# Designing a minibinder against EOG090X0G12

How does a small protein cover a patch of leucines, isoleucines and aromatic rings when that patch is bordered by charges of both signs? Burying nonpolar surface generally pays, while taking water away from a charged group costs energy unless a partner replaces it. This is the problem posed by a largely helical site on EOG090X0G12, a protein from Anomopoda.

The target sequence, which may be one domain of the protein, is: MGKPKNLNEKGFEEKILQGFNSVEELIDKLGNLIKDHHKRNLLCSNTEKPSVATNYSKVLAEIDAIGWEKLSSVNHDFTELKLKMYDSLNHQHILNVKFNNNVPEFFTEYPRNVNIEWQEDTSTLSEMYSLFCQEAEHYQDFWKAMEELDAGCWVLEPENPSRRDTYRKISIAPNVSLKIEVDPNHPYVFPSITWLGSETAVSKFREKILDRIEVWDNDLPINTNLERLLEISLPLKQTLDMGTENYEVTCCICYSERLNGEVPSRTCDNPNCGQSFHIFCLYEWLRSLIQTTRKQGNKVFGECPYCEQPISCNPPAS

The starting minibinder, with 65 residues and three helices, is: SSRRRRNRSVDELARELQELSERARAGDDGGIPPSELMERLYYVFVDALANGDFDELMRRWFASR

A model of the two together, with the target as the first chain:
């Protein structure tokens, strides 16, 4: 693995310019927005702020106050913009601002929505940006805890975790997984858990956690605490991918442990089932059932081959 | 800093506007960071308005493009 890569100017430039067909269009639109703002100021009395100034010209002045280097992208009519910040650990965060009828809506990748109430006469974009930056520091412990989980566990879901995701579904043992829901405000407190697997396979682990919950130590990583409570070593995908240990789970569809080097990593969401499938096998199974299969984007929906309860599957990676 | 003096002549503003447009067309390798482009365009227009040169600047821009 090489050095961590910073996204360079190419990615940034593409985002800003993608909203315009030409540099001439950008210059024309920006100039006209600024001219319109100035005209409205001249038509109003010298003692009044322009009450009918377009939202676009006010936004440009607000961006100038925040700093142009914080602008990540803007669309061609300036109704959508993205502002960026880098937190104390140098991770990038994006504030998405969308204007609907001159009222901004704010979207983040933070685990909890920031409750921003926009007041037309008193709120500024600079104030909202400052709150956005402040909230990033609030979640540093949460993101650290989730990174520790990702490093110390075989995370089955989400396939590509974002900084918003407050849950992880991790492998515990063959055909046994655990869904962990972490409180972003108290990331090291014992999380909400849901066992996935047959009752026979799960009951021993469930009882062990219940008997040993007082051993949980808020000063330790979540994965370390889970190993202490369950008295196991948590499975790691790196070990299984290297083929150094036998993986005793077979796919319920193809009856093989490995397909093209992959172990079954999709586990049924029904807590009373917990059967495992290769992503390829489950995807092809669901696609083949035309009358019961539904699609939403690239994802297919249908019934689990074992328990017949609802299940979904993403397409396999190439 | 990236901020320019506000007492720029219309000749200076027109020259900068042309330079910025050329750099933006050049793309990643010979171009200008998009946020710097937006900032410098903003101040070109704000300076032009403050000096009373906006209509003349835009006339020159349309004539040159």
């Amino acid at each position: 693995m090489g050095k961590p890569k910073n996204l360079n100017e190419k990615g940034f430039e593409e985002k800003i310019l993608q909203g315009f067909n030409s540099v001439e269009e950008l210059i024309d639109k920006l100039g006209n927005l600024i001219k319109d703002h100035h005209k409205r100021n001249l038509l109003c009395s010298n003692t009044e702020k322009p009450s009918v100034a377009t939202n676009y010209s006010k936004v440009l002045a607000e961006i100038d106050a925040i700093g142009w280097e914080k602008l990540s992208s803007v669309n061609h009519d300036f109704t959508e913009l993205k502002l960026k910040m880098y937190d104390s650990l140098n991770h990038q965060h994006i504030l998405n601002v969308k204007f609907n009828n001159n009222v901004p809506e704010f979207f983040t990748e933070y685990p909890r929505n920031v409750n921003i109430e926009w007041q037309e006469d008193t709120s500024t974009l600079s104030e909202m940006y400052s709150l956005f930056c402040q909230e990033a520091e609030h979640y540093q412990d949460f993101w650290k805890a989730m990174e520790e989980l990702d490093a110390g566990c075989w995370v089955l879901e989400p396939e590509n975790p974002s900084r918003r995701d407050t849950y992880r579904k991790i492998s515990i043992a063959p055909n046994v997984s655990l869904k962990i829901e972490v409180d972003p405000n108290h990331p090291y407190v014992f999380p909400s858990i849901t066992w996935l697997g047959s009752e026979t396979a799960v009951s021993k682990f469930r009882e062990k956690i219940l008997d040993r919950i007082e051993v949980w130590d808020n000063d330790l990583p979540i994965n370390t605490n889970l190993e202490r409570l369950l008295e196991i070593s948590l499975p790691l995908k790196q070990t299984l991918d290297m083929g150094t240990e036998n993986y005793e789970v077979t796919c319920c569809i193809c009856y093989s442990e490995r397909l093209n080097g992959e172990v079954p990593s999709r586990t049924c969401d029904n807590p009373n089932c917990g059967q495992s499938f290769h992503i390829f096998c489950l995807y092809e199974w669901l696609r083949s059932l035309i009358q019961t299969t539904r699609k939403q984007g690239n994802k297919v929906f249908g019934e689990c081959p074992y328990c017949e309860q609802p299940i979904s599957c993403n397409p396999p990676a190439s | 800093s990236s901020r320019r003096r506000r007492n720029r002549s219309v000749d200076e503003l027109a020259r900068e506007l042309q330079e910025l447009s050329e750099r933006a067309r050049a793309g990643d390798d010979g171009g200008i960071p998009p946020s710097e482009l937006m900032e410098r365009l903003y101040y070109v227009f704000v300076d032009a308005l403050a000096n009373g040169d906006f209509d003349e600047l835009m006339r020159r821009w349309f004539a040159s493009r």

Every structure and binding effect here comes from calculation, not from experiment. Each design is made from the best one so far, called the template, and compared with it. Mutations always refer to the binder.

1. What happens with Pro33Tyr/Pro34Asn/Ser35Met, where a loop enters helix 2? The combination is computed to be strongly unfavorable. In the template, binder Pro33 grazes target Glu9, Pro34 rests on target Phe12, Glu13 and Ile16, and Ser35 meets the same phenylalanine. The mutant cannot be placed reliably on the target. Removing two prolines may loosen this junction, though the longer side chain at 35 could also be responsible.

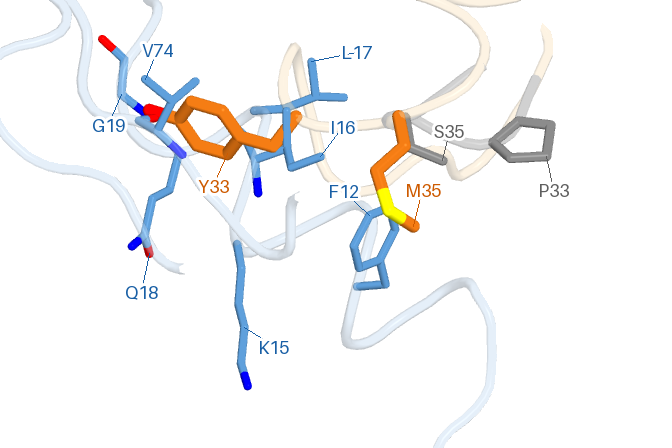
Pro33Tyr and Ser35Met near target Phe12, Ile16 and Leu17, with old side chains gray, new ones orange and target residues blue. These views use one predicted model apiece and draw its polar contacts as dashes; only those that persist from model to model count as bonds in the text.

2. How does Ser21Gly/Ser35Lys/Leu49Ile fare? It is computed to be highly unfavorable, with no dependable binding geometry. Binder Ser21 only brushes target Val23 and Ile27, whereas Leu49, in helix 2, lies against target Ile34, Lys35 and His38. Glycine may weaken helix 1, lysine adds length and charge beside target Phe12, and isoleucine branches closer to the backbone. These effects cannot be separated.

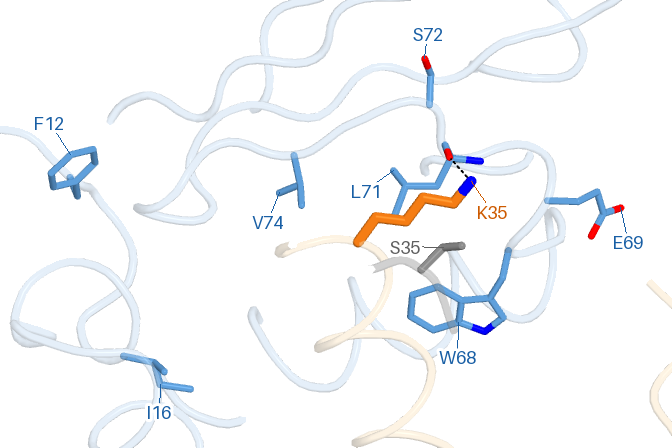
Ser35Lys with target Phe12, Ile16, Trp68 and Glu69.

3. What do the larger aromatic side chains of Leu41Tyr/Tyr43Trp/Asp55Phe bring? Their effect is computed to be very unfavorable, and the complex becomes uncertain. Binder Leu41 normally sits among target Leu26, Ile27 and Leu30, where a phenol may fit poorly. The other mutations remove the groups with which binder Tyr43 hydrogen-bonds to target Asp64 and binder Asp55 forms a salt bridge with target Lys35.

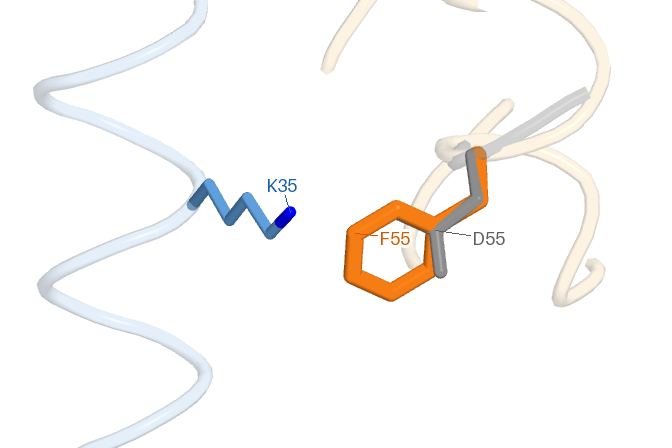
Asp55Phe beside target Lys35.

4. What should we expect of Ser21Leu/Ser35Arg/Leu37Ile? This design is computed to be strongly unfavorable and has no convincing placement. Binder Ser21 and Leu37 touch the target only lightly, the latter at target Leu26. Three designs have now enlarged binder Ser35 and fared badly, which suggests limited room there, although each carries other mutations.

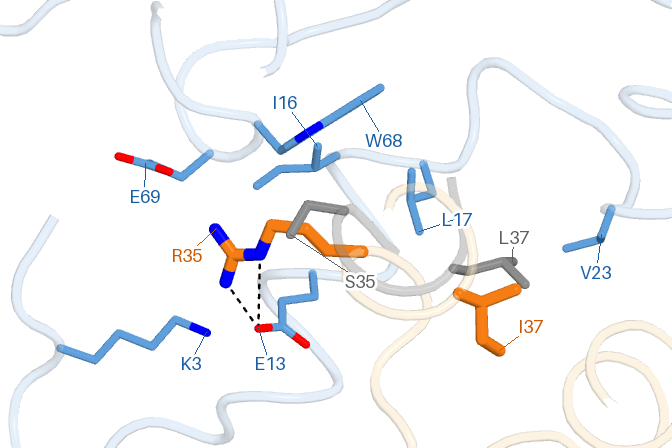
Ser35Arg and Leu37Ile with target Ile16, Leu17, Val23 and Trp68.

5. How does the site respond to Leu17Phe/Pro34Met/Glu39Tyr? The response is computed to be sharply unfavorable, so the starting design remains the template. There, binder Leu17 contacts target Ile27, and Glu39 leans on target Trp68 near the like charge of target Asp64. Added bulk, or the loss of proline at the start of helix 2, may outweigh any relief of that repulsion, but the mutant's structure is too uncertain to say.

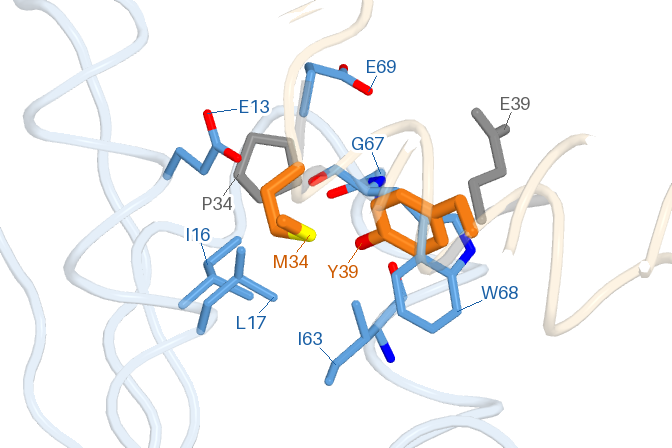
Pro34Met and Glu39Tyr with target Glu13, Ile16, Leu17 and Trp68.

6. What follows from Arg3Asn/Glu39Gln/Val46Glu? The set is computed to be favorable and becomes the template. Binder Gln39 keeps the contact with target Trp68 without placing a negative charge near target Asp64, a plausible source of the gain. Neither Asn3 nor Glu46 of the binder makes a steady contact in this model. Elsewhere, binder Ser21 gains a hydrogen bond to target Glu24, while binder Met38 loses touch with target Phe78. No single mutation can take the credit.

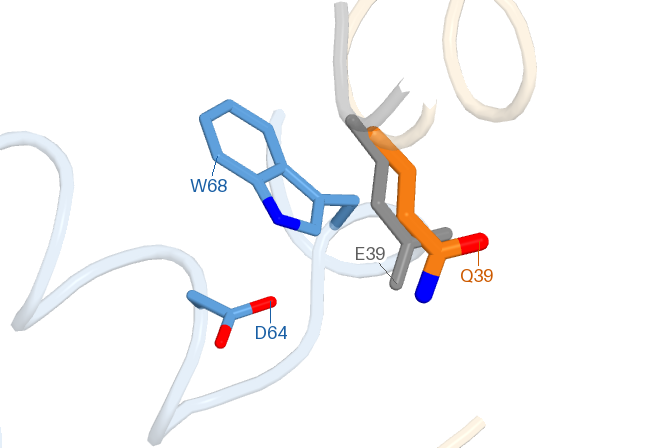
Glu39Gln with target Asp64 and Trp68.

7. What if helix 2 takes two leucines, Gln39Leu/Phe45Leu? The pair is computed to be highly unfavorable, leaving no trustworthy complex. In the template, binder Phe45 covers target Leu30, Gly31 and Ile34. Glycine leaves a hollow on a helix surface, which a broad ring probably fills better than leucine. Position 39 also loses a polar group beside target Trp68.

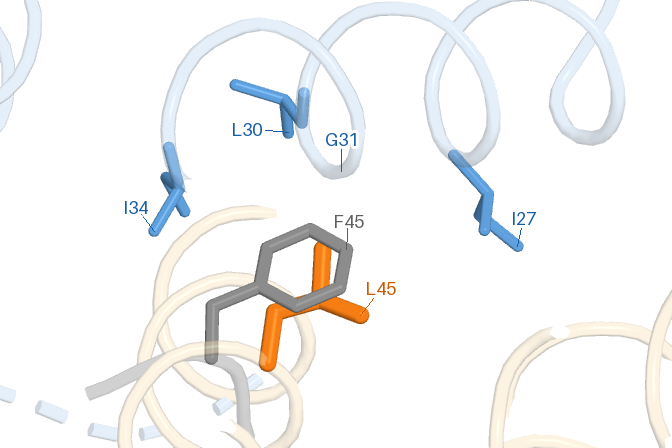
Phe45Leu with target Ile27, Leu30, Gly31 and Ile34.

8. Where does Arg25Glu/Leu49Val lead? It is computed to be favorable, and both mutations pass into the template. Binder residue 25 gives up a salt bridge to target Glu24 and now sits near it as a like charge, yet gains a backbone hydrogen bond to target Lys10 and contact with target Val23. Binder Val49 meets target Lys35 and His38, where leucine met Ile34 and His38. Binder Pro34 also reaches target Glu14 and Leu17, and Met38 regains target Phe78. This resettling may compensate for the lost ion pair and the vanished hydrogen bond from binder Ser21.

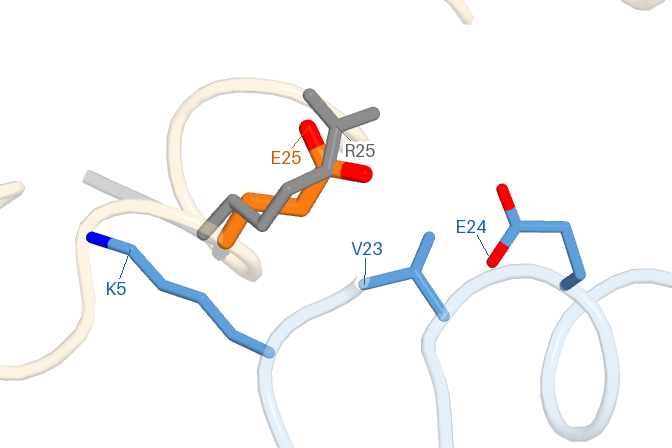
Arg25Glu with target Lys5, Val23 and Glu24.

9. How about Ser35Leu/Val49Tyr/Asp55Tyr? Together they are computed to be very unfavorable, and the binder finds no clear position. In the current template, Ser35 hydrogen-bonds to target Glu14 through both backbone and side chain and touches target Trp68. Leucine lacks that hydroxyl, tyrosine at 49 may crowd target His38, and tyrosine at 55 cannot keep the salt bridge to target Lys35.

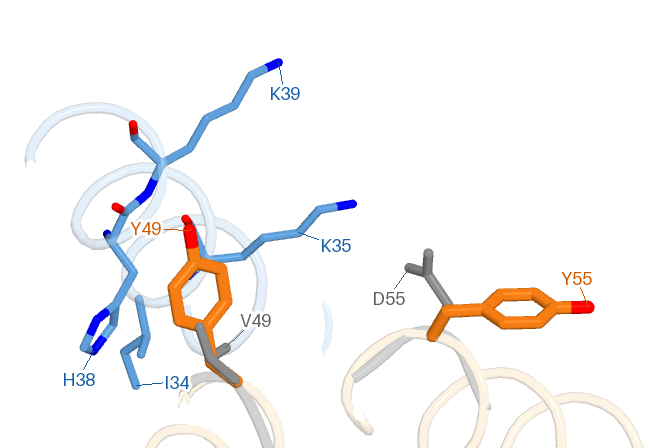
Val49Tyr and Asp55Tyr with target Ile34, Lys35, His38 and Lys39.

10. What is the effect of Ser35Leu/Tyr43Gln/Phe54Ser? It is computed to be strongly unfavorable, without a reliable bound structure. Besides enlarging position 35, the design removes two binder rings: Tyr43, which touches and hydrogen-bonds to target Asp64, and Phe54, which lies over target Gly31 and Lys35. Smaller polar residues probably leave those surfaces poorly covered.

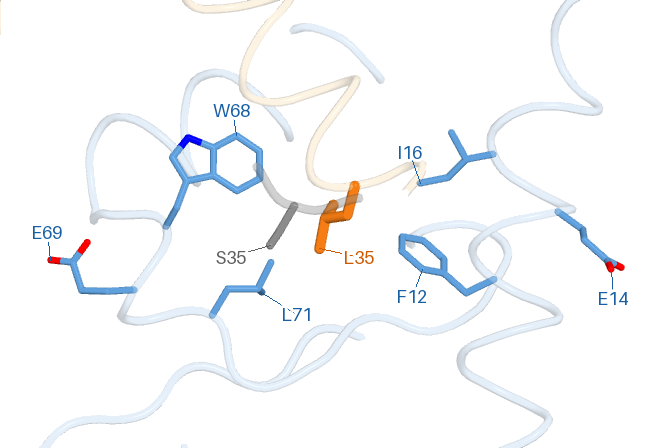
Ser35Leu with target Phe12, Glu14, Ile16 and Trp68.

11. What comes of Leu17Asp/Ala26Val/Gly27Ala, in helix 1 and the following loop? The result is computed to be severely unfavorable, and its contacts cannot be assigned. Binder Ala26 and Gly27 merely skim target Lys10, while binder Leu17 presses against target Ile27. A carboxylate at that nonpolar contact seems the likeliest cause, though it is not tested alone.

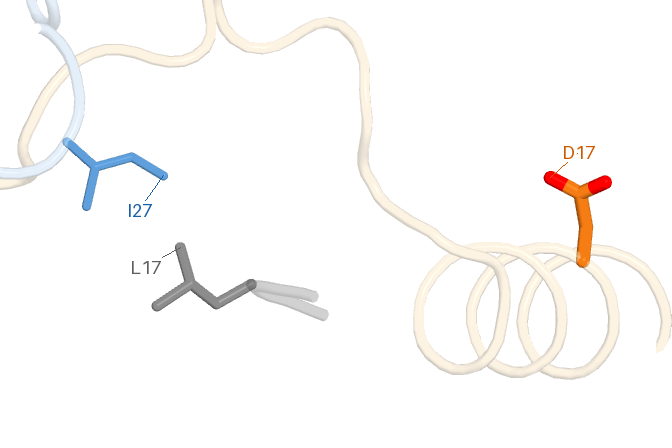
Leu17Asp beside target Ile27.

12. Does it matter which ring carries a hydroxyl, as in Glu25Leu/Tyr43Phe/Phe45Tyr? This design is computed to be highly unfavorable, with no settled binding mode. Binder Phe43 cannot donate the hydrogen bond to target Asp64, and Tyr45 would bring a hydroxyl toward the nonpolar target Ile27, Leu30 and Ile34. Each original ring appears matched to its surroundings, but replacing binder Glu25 near target Lys10 may contribute too.

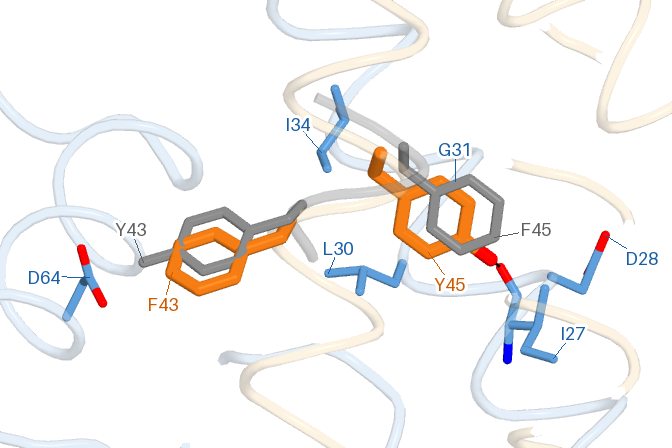
Phe45Tyr and Tyr43Phe with target Ile27, Leu30, Gly31, Ile34 and Asp64.

13. What do three alanines, Gly27Ala/Asp28Ala/Pro34Ala, do? They are computed to be about neutral and are not kept. A glancing contact with target Lys10 shifts from binder position 27 to 28. Binder Ala34 retains target Ile16 and Leu17 but lets go of target Phe12 and Glu14, so proline seems dispensable when its replacement is small. Tolerance of Gly27Ala here also points toward the other two mutations in design 11.

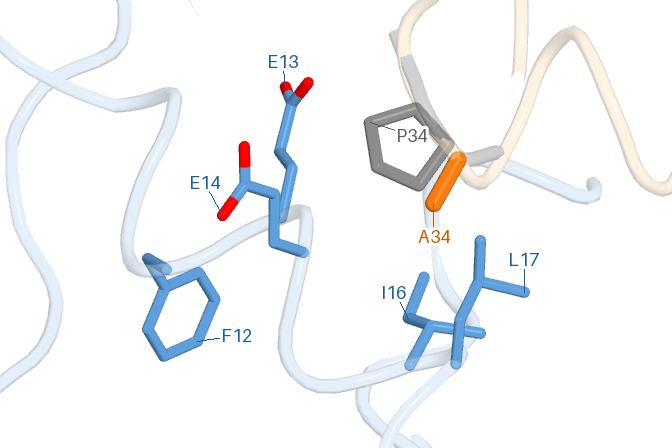
Pro34Ala with target Phe12, Glu14, Ile16 and Leu17.

14. How does Ser35Ala/Glu46Leu/Phe54His compare? It is computed to be unfavorable, and the template stands. Binder Ala35 still touches target Trp68 but loses the hydrogen bonds to target Glu14. Binder Glu46, which in this template contacts target Ile34 and hydrogen-bonds to target His38, gives way to a leucine that scarcely reaches Ile34. Binder His54 preserves the contacts with target Gly31 and Lys35 and adds a hydrogen bond to that glycine's backbone, apparently too little to offset the losses.

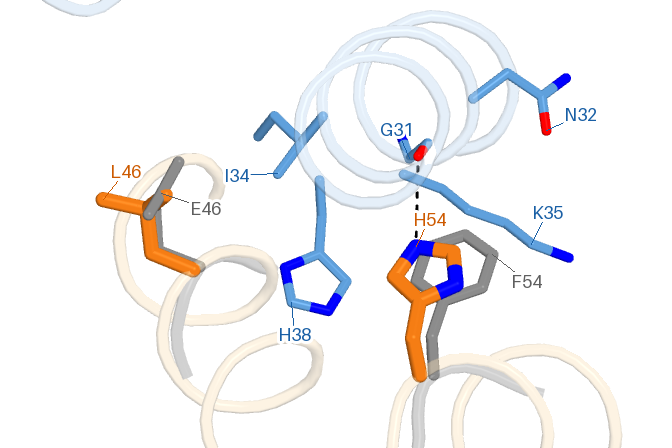
Phe54His and Glu46Leu with target Gly31, Ile34, Lys35 and His38.

15. What happens with Ser21Tyr/Asp28Pro/Asp29Ala? The combination is computed to be favorable and becomes the template. Where serine made only faint contact, binder Tyr21 spreads over target Val23, Glu24 and Ile27 and hydrogen-bonds to that glutamate. Binder Pro28 meets target Gly11 and Phe12, whereas the aspartate had no steady partner, and position 29 remains unengaged. Binder Glu25 gains a salt bridge to target Lys10, although a few contacts along helix 2 are lost. The tyrosine and proline plausibly share the gain by covering more surface.

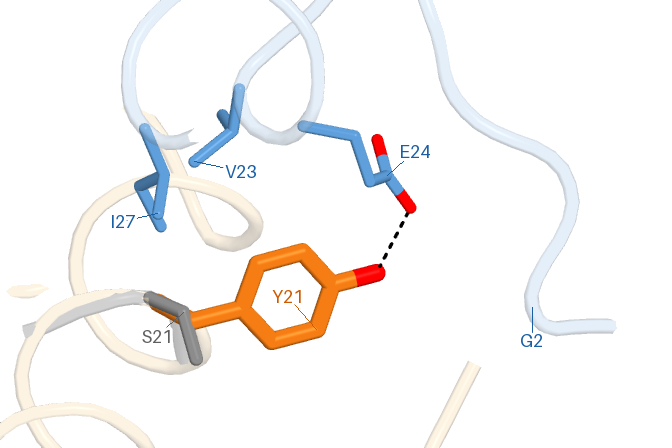
Ser21Tyr with target Val23, Glu24 and Ile27.

Design 15 is the best overall. It carries Arg3Asn/Ser21Tyr/Arg25Glu/Asp28Pro/Asp29Ala/Glu39Gln/Val46Glu/Leu49Val, is computed to be far more favorable than the start, and has a confidently predicted interface.

Its sequence is: SSNRRRNRSVDELARELQELYERAEAGPAGGIPPSELMQRLYYVFEDAVANGDFDELMRRWFASR

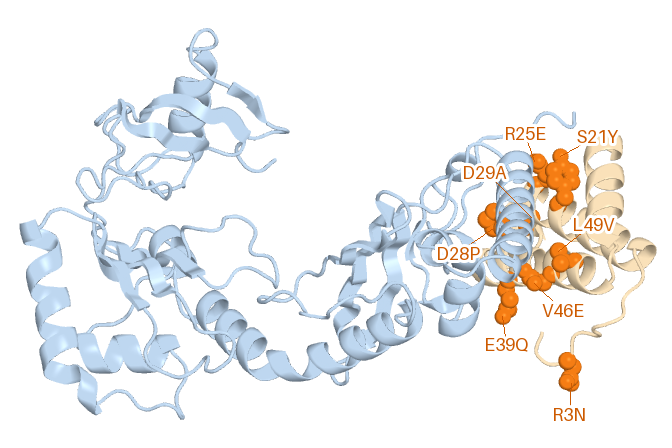
The final complex, with the target pale blue, the binder pale orange and side chains that differ from the start as orange spheres.

What, then, does this target want? The predictions favor a nonpolar center built from binder Met38, Leu41, Tyr42 and Phe45, facing target Leu26, Ile27, Leu30, Ile34 and Trp68, and flanked by binder Leu17, Phe54 and Trp61. Met38, Tyr42 and Trp61 are never mutated, so their role rests on modelled contacts alone.

Around that center, the predictions favor matched polar partners: binder Tyr21 for target Glu24, Glu25 for target Lys10, Tyr43 for target Asp64, Glu46 for target His38 and Arg65 for target Asp28. They also favor a neutral glutamine at binder position 39 and compact residues at 28, 34, 35 and 49, with serine preferred at 35. Because the mutations come in groups, each preference is an inference. The most consistent warning is against a large side chain at binder position 35, with weaker warnings against a charge at 17, extra bulk at 41, and replacing the rings at 43 and 45.